# A minibinder against the methyl-accepting transducer domain-containing protein of Acidithiobacillus caldus

Target sequence: MDDNSTNSNTMEDMLGKLEGSLQLAREALQQVGASNAYLSEMIGEMDLVEQAIRRLDELVHSFLARIRSITTLTASVREISAQTNLLALNAAIEAARAGEQGRGFAVVADEVKKLAERSNKAAREIEGIAQGVADMDSEVQAGIADGFQHLAQEQAALEAVVDVLGNANAAARATEKNLTALLSGLNV

Starting binder: MLTPKELHKKVKKAKKKVEEALESGDNDGTFKAYRELLYYRRLMLKIFIDSAKNGNFSEFFREL

Here is the predicted structure of the unmutated complex.
Amino acid sequence: MDDNSTNSNTMEDMLGKLEGSLQLAREALQQVGASNAYLSEMIGEMDLVEQAIRRLDELVHSFLARIRSITTLTASVREISAQTNLLALNAAIEAARAGEQGRGFAVVADEVKKLAERSNKAAREIEGIAQGVADMDSEVQAGIADGFQHLAQEQAALEAVVDVLGNANAAARATEKNLTALLSGLNV
Amino acid sequence: MLTPKELHKKVKKAKKKVEEALESGDNDGTFKAYRELLYYRRLMLKIFIDSAKNGNFSEFFREL
């Protein structure tokens, strides 16, 4: 009586503990499975950030190309200003040849010369601004590279999480298999 | 060595494998697919970083 009753209670207690442990293994597998949806969302967000960095890079290159076009245009304005200045000089020479009859023409020639000089100065100022923007190119490229480097760091962290969860899954599956086999062998 | 276009195709294929494994509820398959996806994404990011540091963005990368 006592030996059979003690053995039955010990066996029931052991079976209860094994069943509890099997349930815990199954719950761990379920939690790992739920984590996969979160991992998928994290990868999706990283994709969106990558796309944003690529779009910014494209916009910056388009912007810098427009800055180079401004530089070309201001070089043309400087050439026009030089030609205008030469025309004004020629007009001043002809005004001098006309003596008193050319005095009004000489005033106009001088004003055209001053206008050409002001135009050339404005073009040089625009060229300076455009060059200042163009000189920022290396800093912008470094910033884009830094953005991708941060994504690479986030990716490495995500790889570590995948490894940890994969290991947890493998351990929980092995536990479930072993306990299922033990319970099957004990259950008649 | 994989070209950027081949690598992009590998990333897309690995994403599809992840989606299929998630729908099936196969944890082992899902983690295998994640490892493959993240491997190809790491190679892509290395190319982007190197291109950005050198200031040499090929027409090919801009079309991806």

All structures and outcomes here were computed by a predictive model, and none was confirmed by experiment.

## Contacts along binder helix 2

The first design changed L to F at position 45 in helix 2, where the leucine lay against target L151, A152 and Q155. Predicted binding was unchanged from the starting binder, which remained the reference. The ring traded target A152 for F148. Elsewhere, binder S58 gained a hydrogen bond to target D57, and binder R41 lost its salt bridge to target E50.

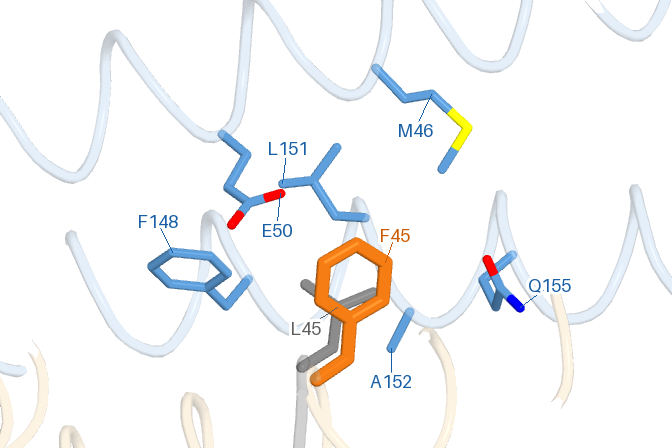
L to F at position 45, with the old side chain in gray, the new one in orange, and target residues including F148, L151, A152 and Q155 in blue. These views use one predicted model apiece and draw its polar contacts as dashes; the text goes by what most predictions agree on, which may be fewer bonds.

The next design combined D to G at position 28 with R to H at position 62. The aspartate had a hydrogen bond to target N169 and a salt bridge to R173, while the arginine had no consistent target partner. This was a much poorer predicted binder, which the model could not place reliably. Losing the aspartate's bonds was a plausible cause, but the mutations were not separated.

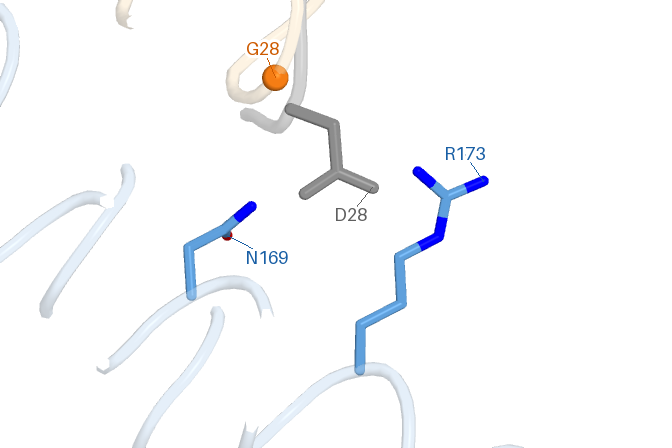
D to G at position 28, beside target N169 and R173.

F to Y at position 31 added a hydroxyl to a ring nestled among target V32, N36, L165, G166 and N169. Predicted binding stayed level, and the mutation was set aside. Tyrosine kept those neighbours and added hydrogen bonds to target N36 and the V32 backbone, which perhaps only repaid the cost of taking the hydroxyl out of water.

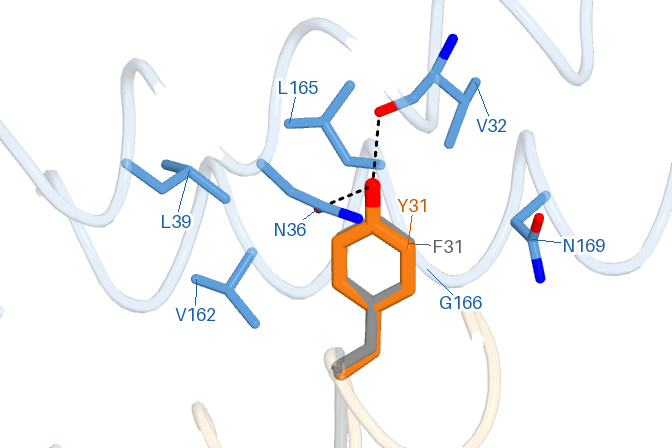
F to Y at position 31, among target V32, N36, L165, G166 and N169.

Y to F at position 34 removed a hydroxyl from a residue that hydrogen-bonded to the target backbone at N36 and S40 and also touched L39, I43 and V162. The design was about equal to the reference by the score and did not replace it. Phenylalanine retained the packing, suggesting that the ring mattered more than its hydrogen bonds.

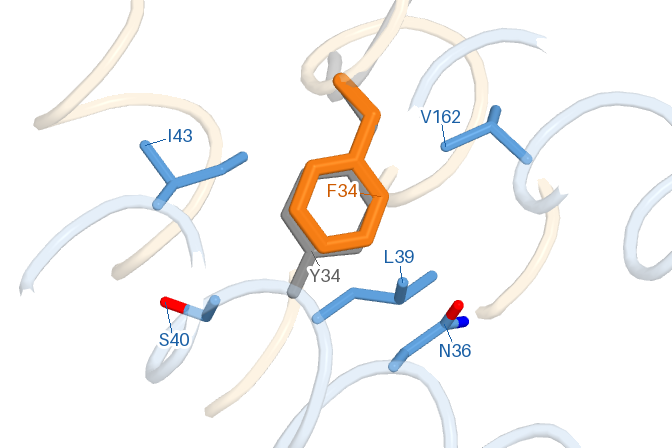
Y to F at position 34, with target N36, L39, S40, I43 and V162.

N to D at position 27 came together with R to Y at position 42. The asparagine hydrogen-bonded to target N36, N169 and the L29 backbone, and the arginine paired with target E159. Predicted binding was sharply reduced, and no dependable complex emerged. Either mutation could have been responsible: an aspartate side chain cannot donate hydrogen bonds as an amide does, and tyrosine cannot supply a positive charge.

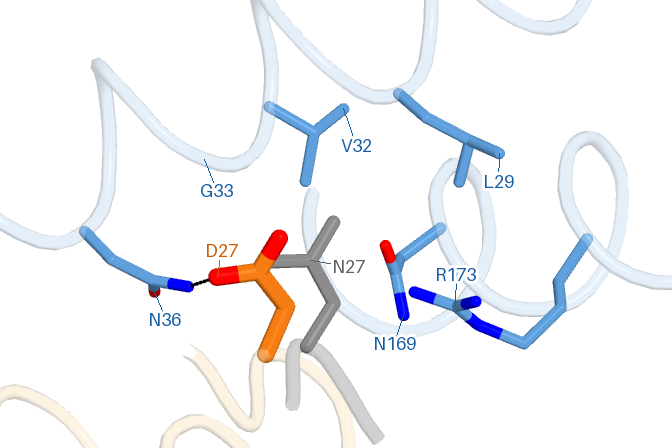
N to D at position 27, near target L29, N36 and N169.

F to Y at position 48 altered a ring resting on target E50, R54 and F148. The model found binding about as likely as before, so the reference stood. Tyrosine gained a hydrogen bond to target E50 but lost touch with R54, possibly an even exchange.

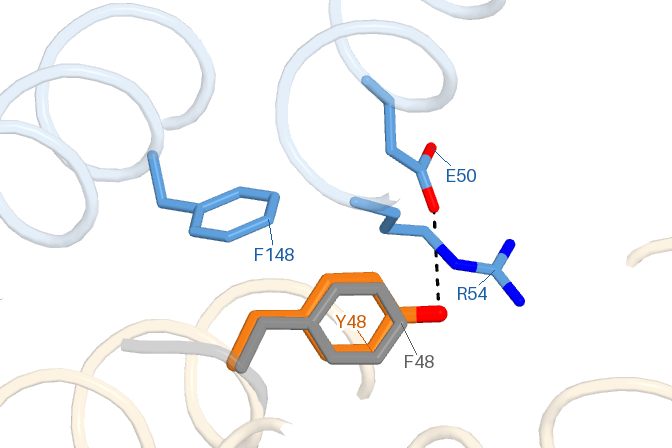
F to Y at position 48, against target E50, R54 and F148.

## The middle of helix 2 and its flanks

L to F at position 38 enlarged a side chain surrounded by target I43, Q155, L158, E159 and V162. The mutation was predicted to strengthen binding, and this design became the reference. Phenylalanine had the same neighbours and kept the backbone hydrogen bond to target Q155, while binder Y34 and L45 stopped packing against target S40 and Q155, respectively. The contacts alone did not explain the gain, though the ring may have filled this largely hydrophobic site more completely.

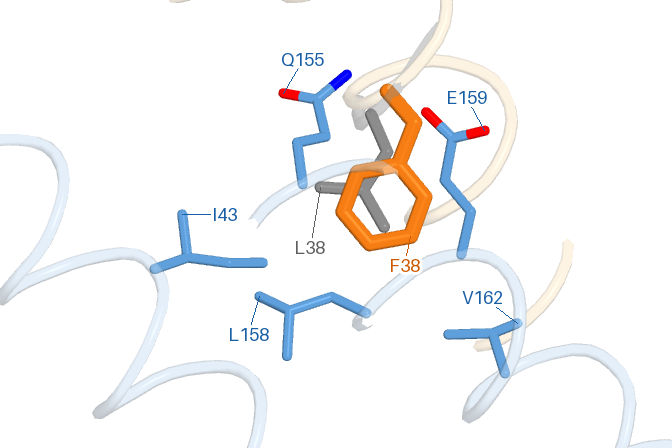
L to F at position 38, among target I43, Q155, L158, E159 and V162.

With binder F38 in place, F to Y at position 31 was tried again, at the ring contacting target V32, N36, L165, G166 and N169. Predicted binding was essentially unchanged, and phenylalanine stayed. This time tyrosine touched only target V162 and G166 and formed no hydrogen bonds, so the site seemed to accept more than one aromatic arrangement.

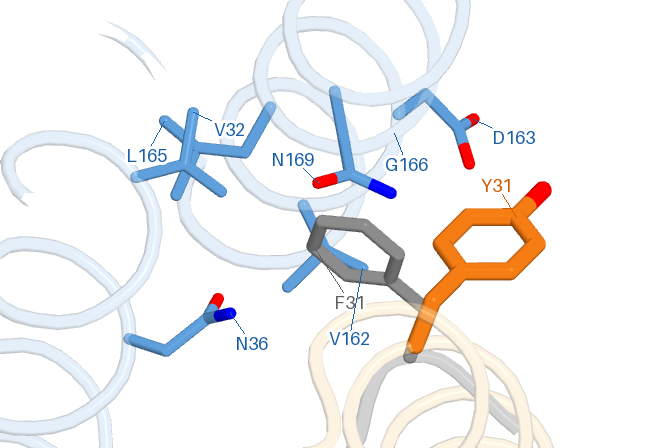
F to Y at position 31, with target V32, N36, V162, G166 and N169.

L to F at position 45 was also repeated, now replacing a leucine that touched target L151 and A152. The design was neither superior nor inferior by the score and was not kept. The ring additionally reached target F148 and Q155, and binder S58 hydrogen-bonded to target D57 and H61. Extra contacts did not by themselves make a better predicted binder.

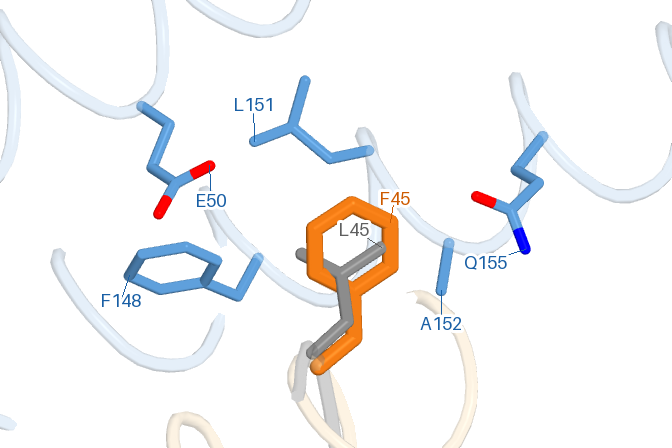
L to F at position 45, beside target F148, L151, A152 and Q155.

F to L at position 48 put an aliphatic side chain where the ring met target E50, R54 and F148. Predicted binding held steady, leaving the reference in place. Leucine still reached target E50 and F148. As with tyrosine, contact from this position to target R54 appeared dispensable.

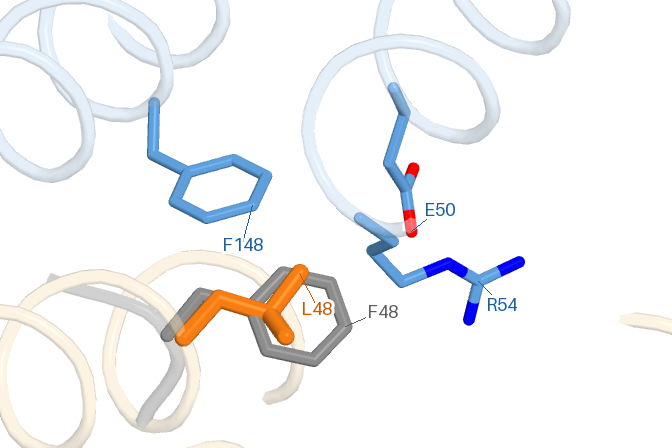
F to L at position 48, with target E50, R54 and F148.

Another design joined F to M at position 38 with L to T at position 45. The ring had contacted target I43, Q155, L158, E159 and V162, and the leucine target L151 and A152. Together, the mutations were predicted to weaken binding greatly. Methionine no longer reached target V162, and threonine lost target L151. Thinner hydrophobic packing was the likely reason, although each mutation's share was unknown.

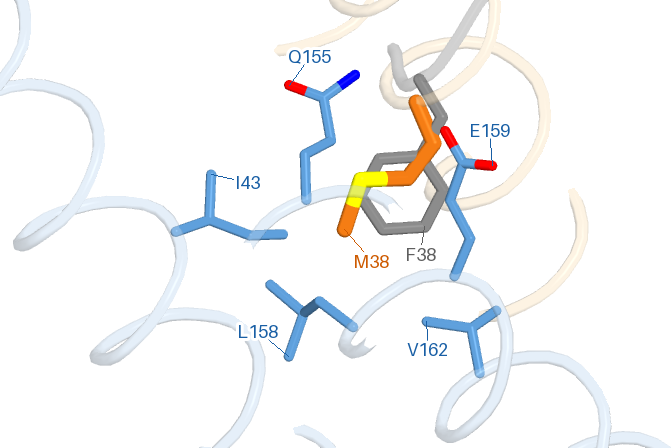
F to M at position 38, among target I43, Q155, L158, E159 and V162.

D to S at position 28 replaced the carboxylate that bonded to target N169 and R173. By the model, this design was far less likely to bind, and its placement on the target was uncertain. Serine is short and neutral, so the missing salt bridge was a likely cause, in keeping with the earlier design that carried glycine here.

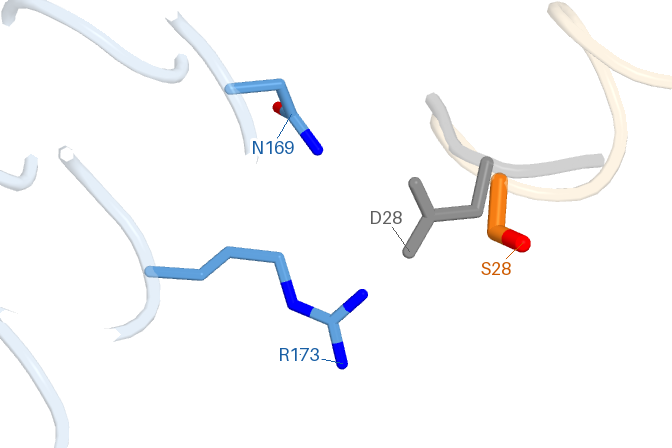
D to S at position 28, overlaid on the reference pose near target N169 and R173.

## Helix 3 and the neighbouring part of helix 2

In helix 3, F to L at position 57 was paired with F to Q at position 61. The first ring lay against target D57, I144 and F148, and the second only grazed target R54. Predicted binding was improved, and both mutations joined F38 in the reference. Leucine gave up target I144, while glutamine hydrogen-bonded to the side chain and backbone of target R54 and touched E58. Binder S58 also gained a hydrogen bond to target D57. A polar residue probably suited this charged patch better than a ring, but neither mutation was tested alone.

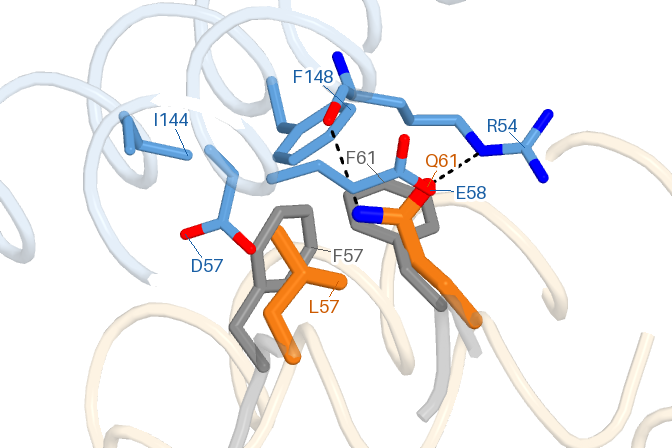
F to L at position 57 and F to Q at position 61, with target R54, D57, E58, I144 and F148.

R to L at position 41, in helix 2, replaced a residue that made a salt bridge to target D47 and a hydrogen bond to Q155. The design was far inferior by the score, and the model settled on no trustworthy arrangement. Leucine could make neither bond and may have left the target's carboxylate short of a partner.

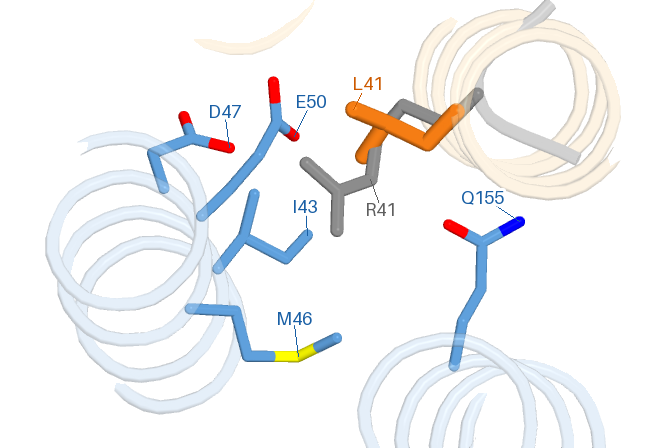
R to L at position 41, overlaid on the reference pose near target D47, E50 and Q155.

I to S at position 49 shortened a side chain that leaned on target F148 and Q149. Predicted binding was much the same, and isoleucine was retained. Serine hydrogen-bonded to the backbone of target A145, which may have offset the lost packing.

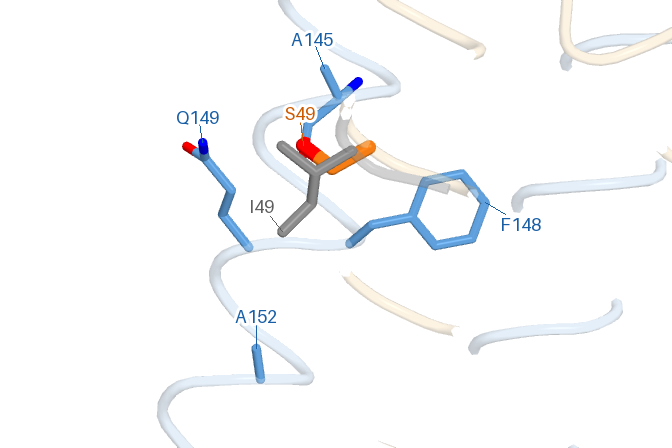
I to S at position 49, beside target A145, F148, Q149 and A152.

S to T at position 58 added a methyl group to a residue that hydrogen-bonded to target D57 and touched H61. The result was a comparable predicted binder and was not carried forward. Threonine kept both contacts and added a backbone hydrogen bond to target D57. The hydroxyl common to both residues probably did the same job.

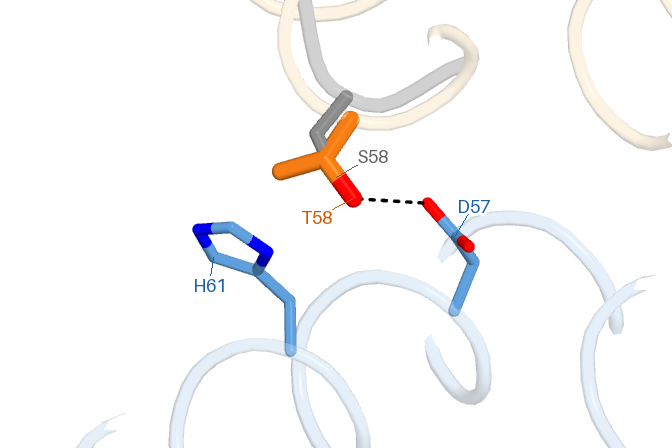
S to T at position 58, with target D57 and H61.

R to M at position 41 put a long, flexible, uncharged side chain in place of the arginine bonded to target D47 and Q155. Predicted binding was greatly reduced, with no reliable structure from which to read contacts. Taken with leucine, this suggested that hydrophobic bulk could not substitute for arginine's charge and hydrogen bonding.

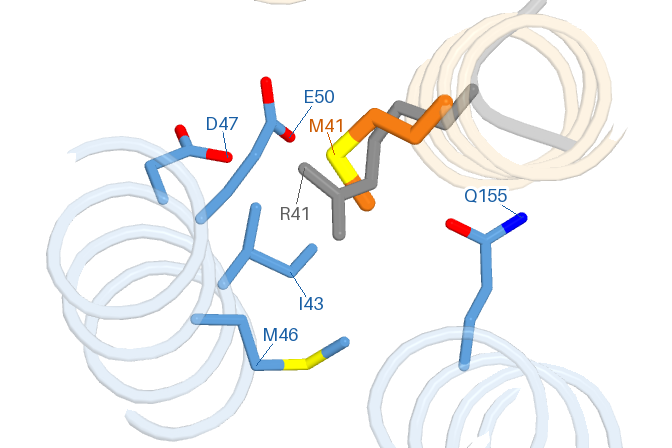
R to M at position 41, overlaid on the reference pose near target D47, E50 and Q155.

## The whole interface

The best design carried L to F at position 38, F to L at position 57 and F to Q at position 61. It was a far better predicted binder than the start, with a confidently modelled interface.

Final binder: MLTPKELHKKVKKAKKKVEEALESGDNDGTFKAYRELFYYRRLMLKIFIDSAKNGNLSEFQREL

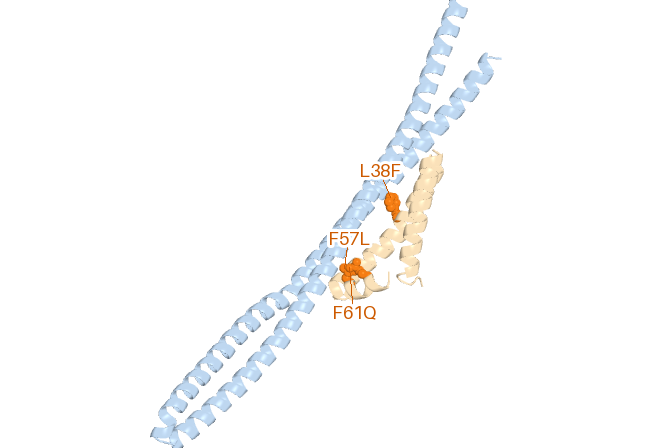
The final complex, with the target in pale blue, the binder in pale orange and the side chains that differ from the start as orange spheres.

The predictions favored a hydrophobic centre on helix 2 supported by matched charges. Phenylalanine was preferred to leucine at binder position 38, against target I43, L158 and V162. Binder D28 opposite target R173 and binder R41 opposite target D47 tolerated none of the neutral replacements tried. On helix 3, binder L57 and Q61 were favored as a pair, placing a polar side chain by target R54 and E58.

Binder positions 31 and 34 accepted either F or Y, 45 took L or F, and 48 took F, Y or L. Position 49 allowed I or S, and 58 allowed S or T. The predictions argued against removing the charge at binder positions 28 or 41, and against combining D27 with Y42 or M38 with T45 in the binder.